# Designing a minibinder for the tail terminator

The target is the tail terminator, possibly a single domain of it.

Target sequence: MSRVTPPDMEAWLADYLRAELAAEGLDVQVSNKEPKTLTTPLKRPLVVIRDDSGSRLDWVTFDRSLGVSVLAGTRADDKKANDLARLVASILGDDAIATVHGSPIAAVEWDGCNGPYAVFEDHDVARRYLTLQFTVVGTY

Starting binder sequence: MSRRRRDGDDDEDRELFEEGLREFQRLLIKRLRRYQEEADRQGRRLDSKEDVDEFRRFMDETRDELLEELRRRR

The predicted pose of the binder on its target:
């Protein structure tokens, strides 16, 4: 029996963001898994994308919230994290993401996009967090 | 055709893109509505892999056509 499910937004956004950051000439690790431990100093900036759930809107469309963590630099030198987080927010929150062939995204919901902002991190690395909201078409 | 770029030109380009995006979204909603009406007439549910695949294909095709139309209008 078929059951329509939300698309794998973590995988799709990670692939998209990797390509966009590479086009900017940036060497950034993008993952959908928070590492259990971090080795500091961090050799490459790290972006972690997590699907924060959402509601089904109809038989094939869903509302999805995505949480994004950006880790770079150190506590004392947090410019890299601030700059990268602002860039990530602009890339993933740009309506152009809905125009990509094969994109599951029908719309970026600006009212549900927040941040980036600084959050606490135990390791000596700066961490920023942002959220995004999309209307997306499901998968099988 | 050597025109200087101005704020007004940027606003027109943005408005054209936004118009295209709204049309894309409108067509998706129209297709969703049509699918539901057909399913209601047939007494069936919209929940098969074929239904999803067809809708996703429609989404890609509609997006591609609208982007091509926007390129032609520029």
């Amino acid at each position: 029996m078929s059951r329509v499910t939300p698309p794998d937004m973590e995988a799709w956004l990670a692939d998209y963001l990797r390509a966009e950051l590479a086009a900017e000439g940036l060497d950034v690790q993008v993952s959908n898994k928070e590492p259990k431990t971090l080795t500091t100093p961090l050799k490459r900036p790290l972006v972690v994308i997590r699907d924060d759930s959402g509601s089904r809107l109809d038989w094939v469309t869903f509302d999805r919230s995505l949480g994004v963590s950006v880790l770079a630099g150190t506590r004392a030198d947090d410019k890299k994290a601030n700059d990268l987080a602002r860039l990530v927010a602009s890339i993933l929150g740009d309506d152009a993401i809905a125009t990509v062939h094969g994109s599951p995204i029908a719309a970026v919901e600006w009212d549900g996009c927040n941040g980036p902002y600084a959050v606490f991190e135990d390791h000596d690395v700066a961490r920023r967090y942002l959220t995004l909201q999309f209307t997306v078409v499901g998968t099988y | 055709m050597s025109r200087r770029r101005r704020d007004g030109d940027d606003d027109e380009d943005r408005e054209l893109f936004e118009e295209g995006l709204r049309e894309f979204q409108r067509l998706l909603i129209k297709r969703l509505r049509r699918y539901q009406e057909e399913a209601d007439r047939q007494g069936r549910r919209l929940d098969s892999k074929e239904d999803v695949d067809e809708f996703r294909r429609f989404m890609d095709e509609t997006r591609d056509e609208l982007l091509e139309e926007l390129r032609r209008r520029r």

All structures and binding outcomes here are predictions drawn from a modelled interface, not measurements.

## The binder's first and third helices

Trial 1. What does Phe17Tyr, in helix 1 of the binder, do?

Result: The mutation is predicted to improve binding, and this design becomes the template, the best so far and the basis for further trials. Phe17 lies against the target's Asp95, Ala96 and Thr99, whereas Tyr17 keeps no lasting contact. Elsewhere, binder Arg22 gains a salt bridge to target Asp95 and binder Leu21 reaches target Ala96, while binder Gln25 and Leu32 give up some contacts. The benefit may therefore come indirectly, from a resettled interface.

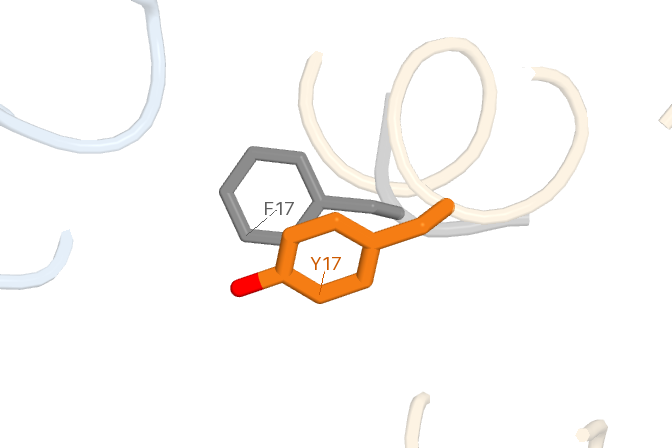
Phe17Tyr, with the old binder laid onto the new pose, shows the old side chain in gray and the new in orange; target residues are blue in close-ups, but none is near enough here. In every panel, a dashed line is a polar contact in that particular model; some don't hold up in repeat predictions, and the text doesn't count them.

Trial 2. How does Lys49Pro, early in helix 3, fare?

Result: It is predicted to be severely damaging. Both residues rest on target Tyr140, so the direct contact does not explain the drop. Proline may disturb the local backbone, and binder Gln36 and Asp40 do lose hydrogen bonds to the target's Val60 and Trp59.

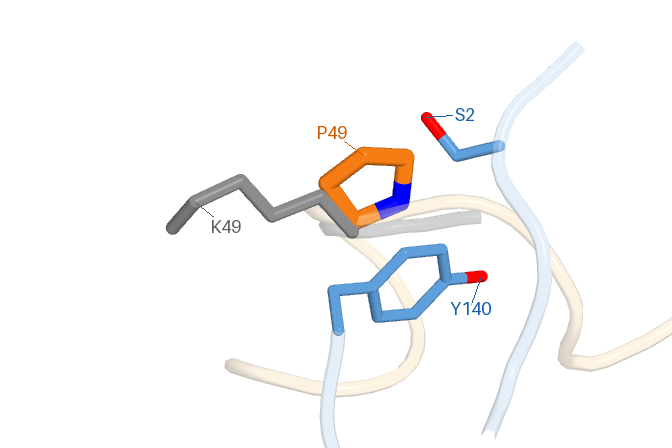
Lys49Pro is shown with target Ser2 and Tyr140.

Trial 3. What follows from Arg63Ser, farther along helix 3?

Result: Binding is predicted to be greatly impaired. In the template, Arg63 hydrogen-bonds to the target backbone at Ala98, Val100, Ser103 and Ile105. With serine, the binder cannot be placed reliably, probably because so short a side chain cannot span this site.

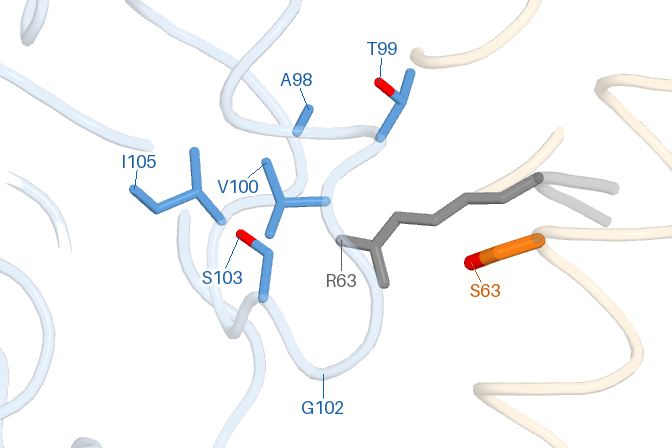
Arg63Ser is shown with target Ala98, Thr99, Val100, Ser103 and Ile105.

## Helix 2 and the loop after it

Trial 4. What is the effect of Gln25Lys in helix 2?

Result: It comes out far behind in the prediction. Gln25 hydrogen-bonds to target Asp95 and the backbone of target Val108. Lysine retains only packing against target Ala107, and binder Arg22 loses its salt bridge to Asp95. An amide can both donate and accept hydrogen bonds, which may suit this spot better than a positive charge, even beside an aspartate.

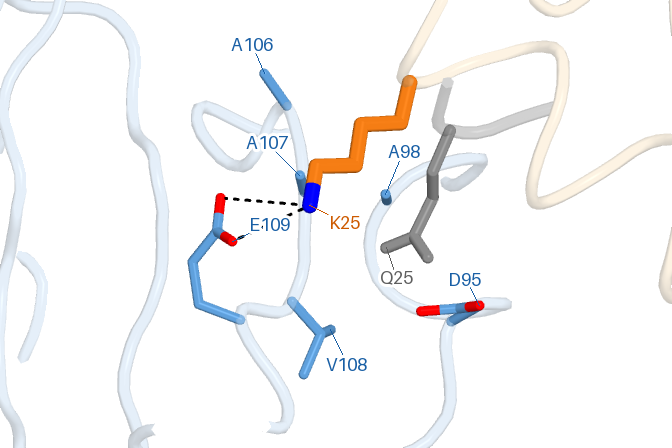
Gln25Lys is shown with target Asp95, Ala98, Ala107 and Val108.

Trial 5. How does the loop mutation Leu46Ile compare with the template?

Result: It is predicted to be tolerated, with no gain, so the template stays. Leucine leans on target Trp59 and isoleucine on the neighboring Val60. One hydrophobic contact seems to stand in for the other.

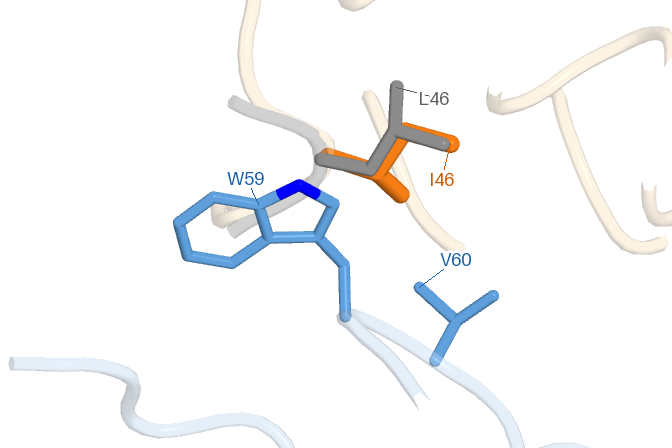
Leu46Ile is shown with target Trp59 and Val60.

Trial 6. What happens with Leu28Phe in helix 2?

Result: The mutation is predicted to impair binding. Either side chain meets target Ala106, but binder Arg56 and Asp60 lose hydrogen bonds to the target backbone at Val137 and Gly102, respectively. The bulkier ring may alter how the helices sit.

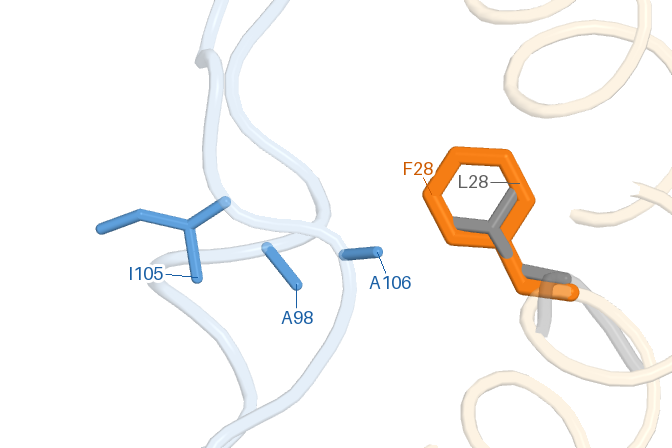
Leu28Phe is shown with target Ala98, Ile105 and Ala106.

Trial 7. What does Asp40Glu, near the end of helix 2, bring?

Result: Predicted binding is about the same, and the template keeps aspartate. Asp40 hydrogen-bonds to target Trp59 but sits near the similarly charged target Asp58. Glutamate holds neither interaction, so relief from repulsion may offset the lost bond.

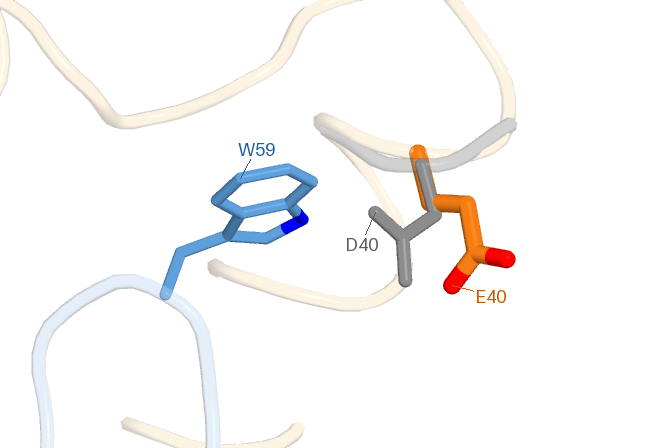
Asp40Glu is shown with target Trp59.

Trial 8. And Leu32Ile, in the middle of helix 2?

Result: The prediction is level with the template, which is retained. Leucine only grazes the target's Ala106 and Val137, and isoleucine brushes these and Thr61. Such loose contact probably leaves room for either shape.

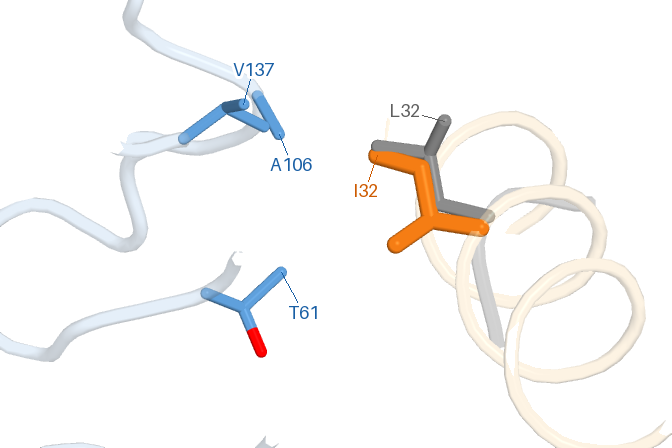
Leu32Ile is shown with target Thr61, Ala106 and Val137.

## Helix 3 and the loop before it

Trial 9. How does Arg63Phe fare in helix 3?

Result: It is predicted to be highly damaging. As with serine, no dependable bound arrangement emerges. Phenylalanine offers bulk but cannot hydrogen-bond to the target backbone between Ala98 and Ile105. Together, the two variants suggest that this site needs both arginine's reach and its hydrogen-bond donors.

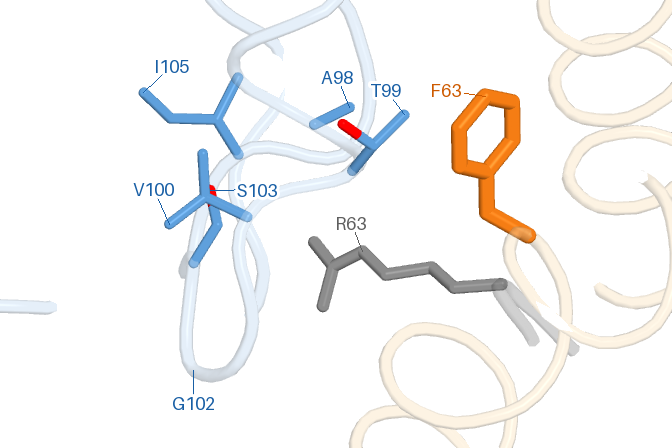
Arg63Phe is shown with target Ala98, Thr99, Val100, Ser103 and Ile105.

Trial 10. What comes of Asp47Met in the loop?

Result: This design falls far behind in the prediction. Asp47 touches target Ser2, and with methionine the binder's position becomes uncertain. That modest contact hardly explains the loss. Aspartate often stabilizes turns and helix starts, so its role may lie within the binder.

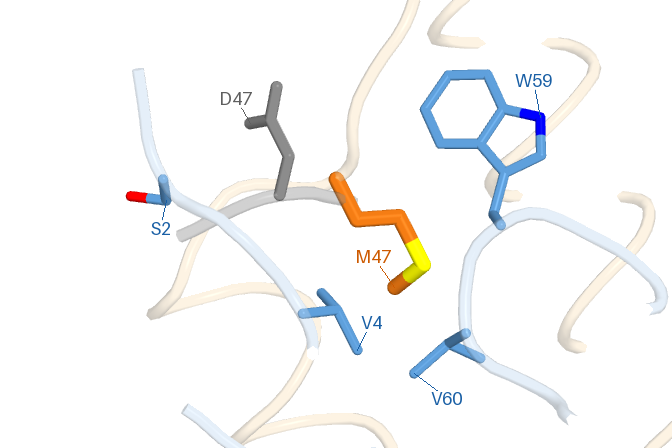
Asp47Met is shown with target Ser2, Val4, Trp59 and Val60.

Trial 11. What does Val52Tyr do in helix 3?

Result: It is predicted to be neutral and is not carried forward. Tyrosine keeps valine's contact with target Val4, extends to the target's Gly138, Thr139 and Tyr140, and hydrogen-bonds to the Gly138 backbone. Meanwhile, binder Arg56 loses its bonds to target Val137 and Gly138. The new contacts appear to replace old ones without adding to them.

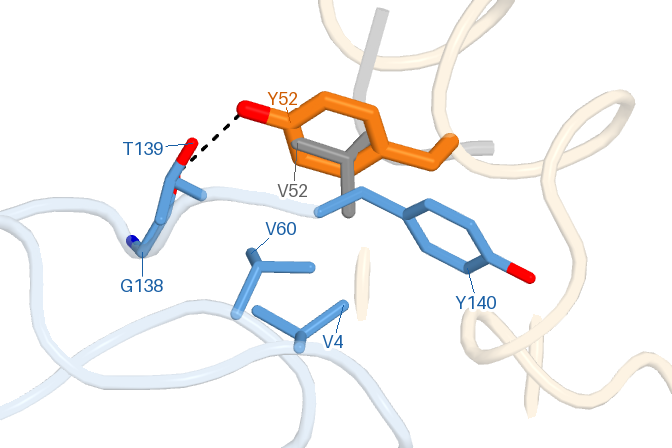
Val52Tyr is shown with target Val4, Gly138, Thr139 and Tyr140.

Trial 12. What about Arg56Asn, one helical turn later?

Result: The mutation is predicted to impair binding sharply. Arg56 lies against target Pro104 and hydrogen-bonds to the backbone of target Val137 and Gly138. Asparagine makes no persistent contact, probably because it is too short to reach.

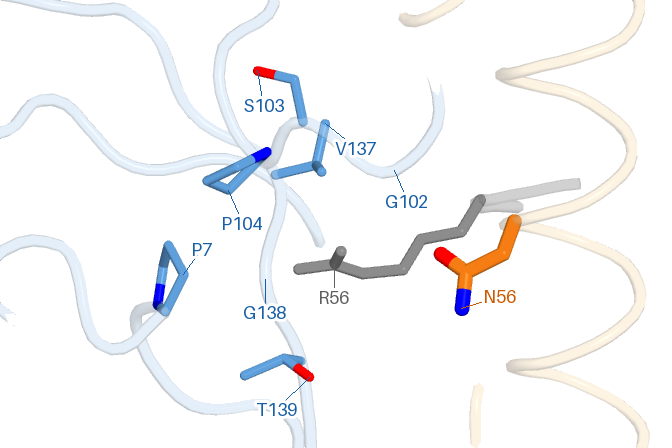
Arg56Asn is shown with target Pro104, Val137 and Gly138.

Trial 13. How does Arg56Met compare with the template?

Result: It is predicted to be tolerated, though no better, so arginine stays. Methionine gives up the backbone hydrogen bonds but settles against target Val137. Set beside asparagine, this suggests that a long side chain that reaches the target matters more here than charge.

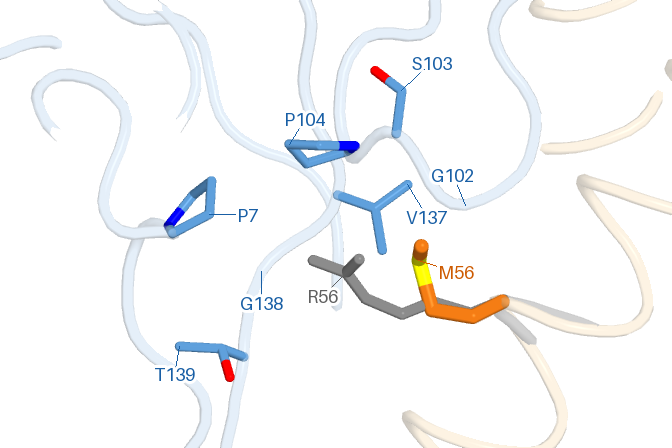
Arg56Met is shown with target Pro104, Val137 and Gly138.

## Helix 2 and other binder positions

Trial 14. What is the effect of Leu28Glu in helix 2?

Result: A large loss of binding is predicted. Glutamate still touches target Ala106, but binder Phe24 loses contact with target Ala98. A charge is probably costly against this nonpolar patch. Since phenylalanine also falls behind, both size and hydrophobicity seem to count.

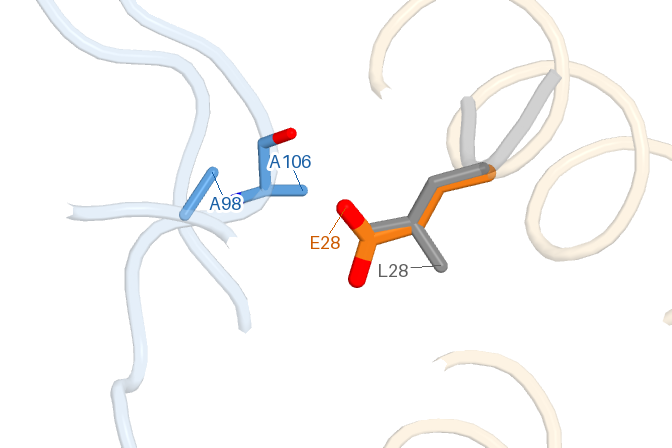
Leu28Glu is shown with target Ala98 and Ala106.

Trial 15. What happens with Asp40Arg, near the end of the same helix?

Result: The mutation is predicted to be advantageous, and it joins Phe17Tyr in the new template. Aspartate's hydrogen bond to target Trp59 goes, but its repulsion with target Asp58 gives way to a salt bridge. Binder Gln36 also gains a hydrogen bond to target Thr61. Glutamate escapes the repulsion without benefit, so the opposite charge is the likely source of the gain.

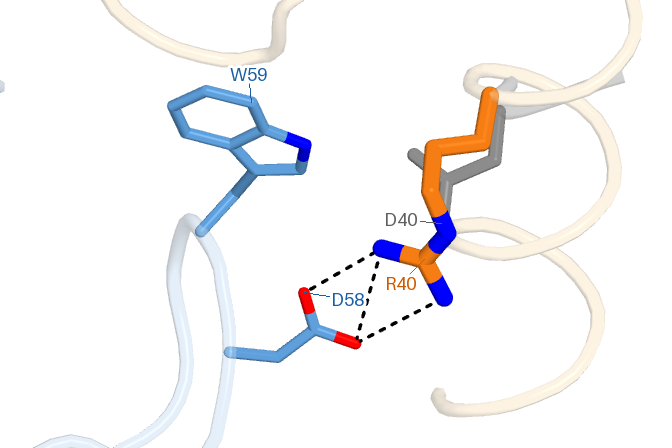
Asp40Arg is shown with target Asp58 and Trp59.

Trial 16. What does Asp64Arg do in helix 3?

Result: Predicted binding hardly changes, and the template stands. Aspartate only skims target His101, and arginine finds no regular partner. Reversing a charge seems to achieve little without a complementary group to meet.

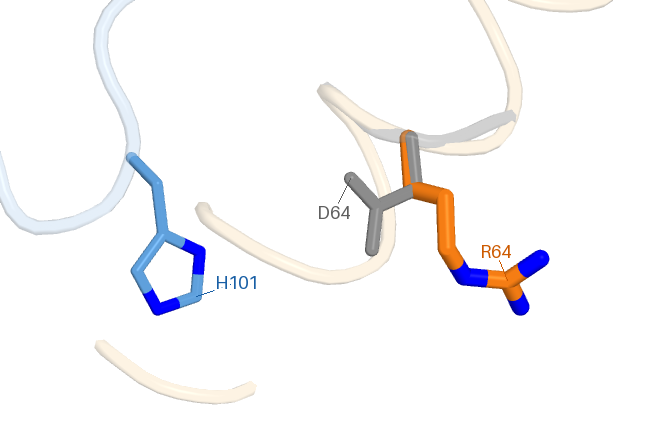
Asp64Arg is shown with target His101.

Trial 17. How does Arg3Lys, in the binder's N-terminal loop, fare?

Result: It comes out even in the prediction and is not kept. Neither side chain stays in touch with the target, and the charge is preserved, so there is probably little to change.

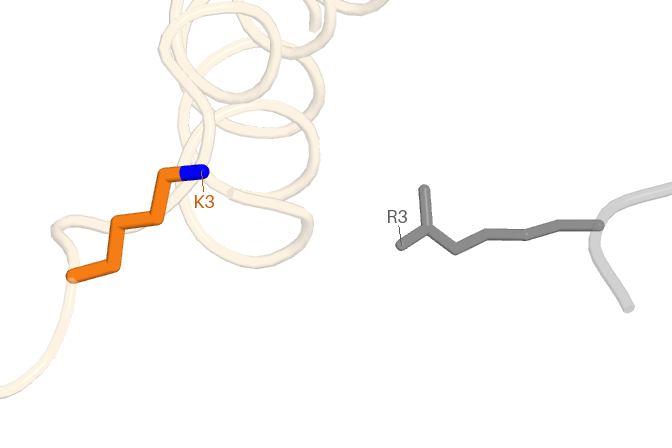
Arg3Lys is shown with the old binder laid onto the new pose and no target residue near enough to draw.

Trial 18. What follows from Tyr35Phe in helix 2?

Result: The mutation is predicted to be tolerated without benefit, leaving the template as it is. Neither ring engages the target consistently, so the hydroxyl appears dispensable.

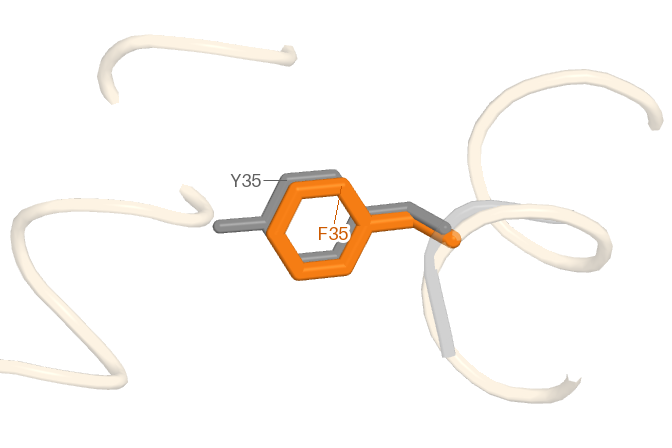
Tyr35Phe is shown with no target residue close enough to draw.

## What the target asks of a binder

The best design carries Phe17Tyr and Asp40Arg. It is predicted to bind far better than the starting design, with a confidently modelled interface.

Final binder sequence: MSRRRRDGDDDEDRELYEEGLREFQRLLIKRLRRYQEEARRQGRRLDSKEDVDEFRRFMDETRDELLEELRRRR

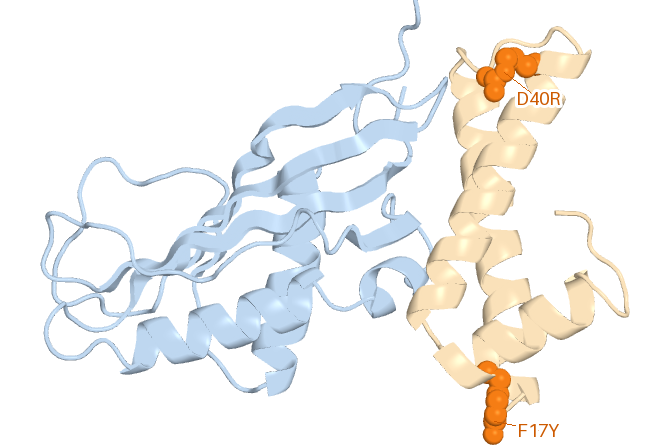
The final complex shows the target in pale blue, the binder in pale orange and the side chains that differ from the start as orange spheres.

The predictions favor an interface carried by the binder's second and third helices and the loop between them. Binder Arg63 supplies long-reaching donors for the target backbone between Ala98 and Ile105, and binder Gln25 supplies an amide for target Asp95 and Val108. Arginines at binder positions 22 and 40 pair with target Asp95 and Asp58, respectively, although only position 40 is tested directly.

Among the other binder positions, the predictions favor leucine at 28, against target Ala106, and a long side chain, arginine or methionine, at 56, near target Val137. Tyrosine is preferred to phenylalanine at 17, apparently indirectly. Positions 3, 32, 35, 46, 52 and 64 accept the substitutions tried, without gain.

The changes predicted to harm the binder are serine or phenylalanine at 63, lysine at 25, an aromatic ring or acid at 28, asparagine at 56, methionine at 47 and proline at 49. Extra contacts alone need not help, and the predictions favor side chains whose reach and chemistry match the target groups they face.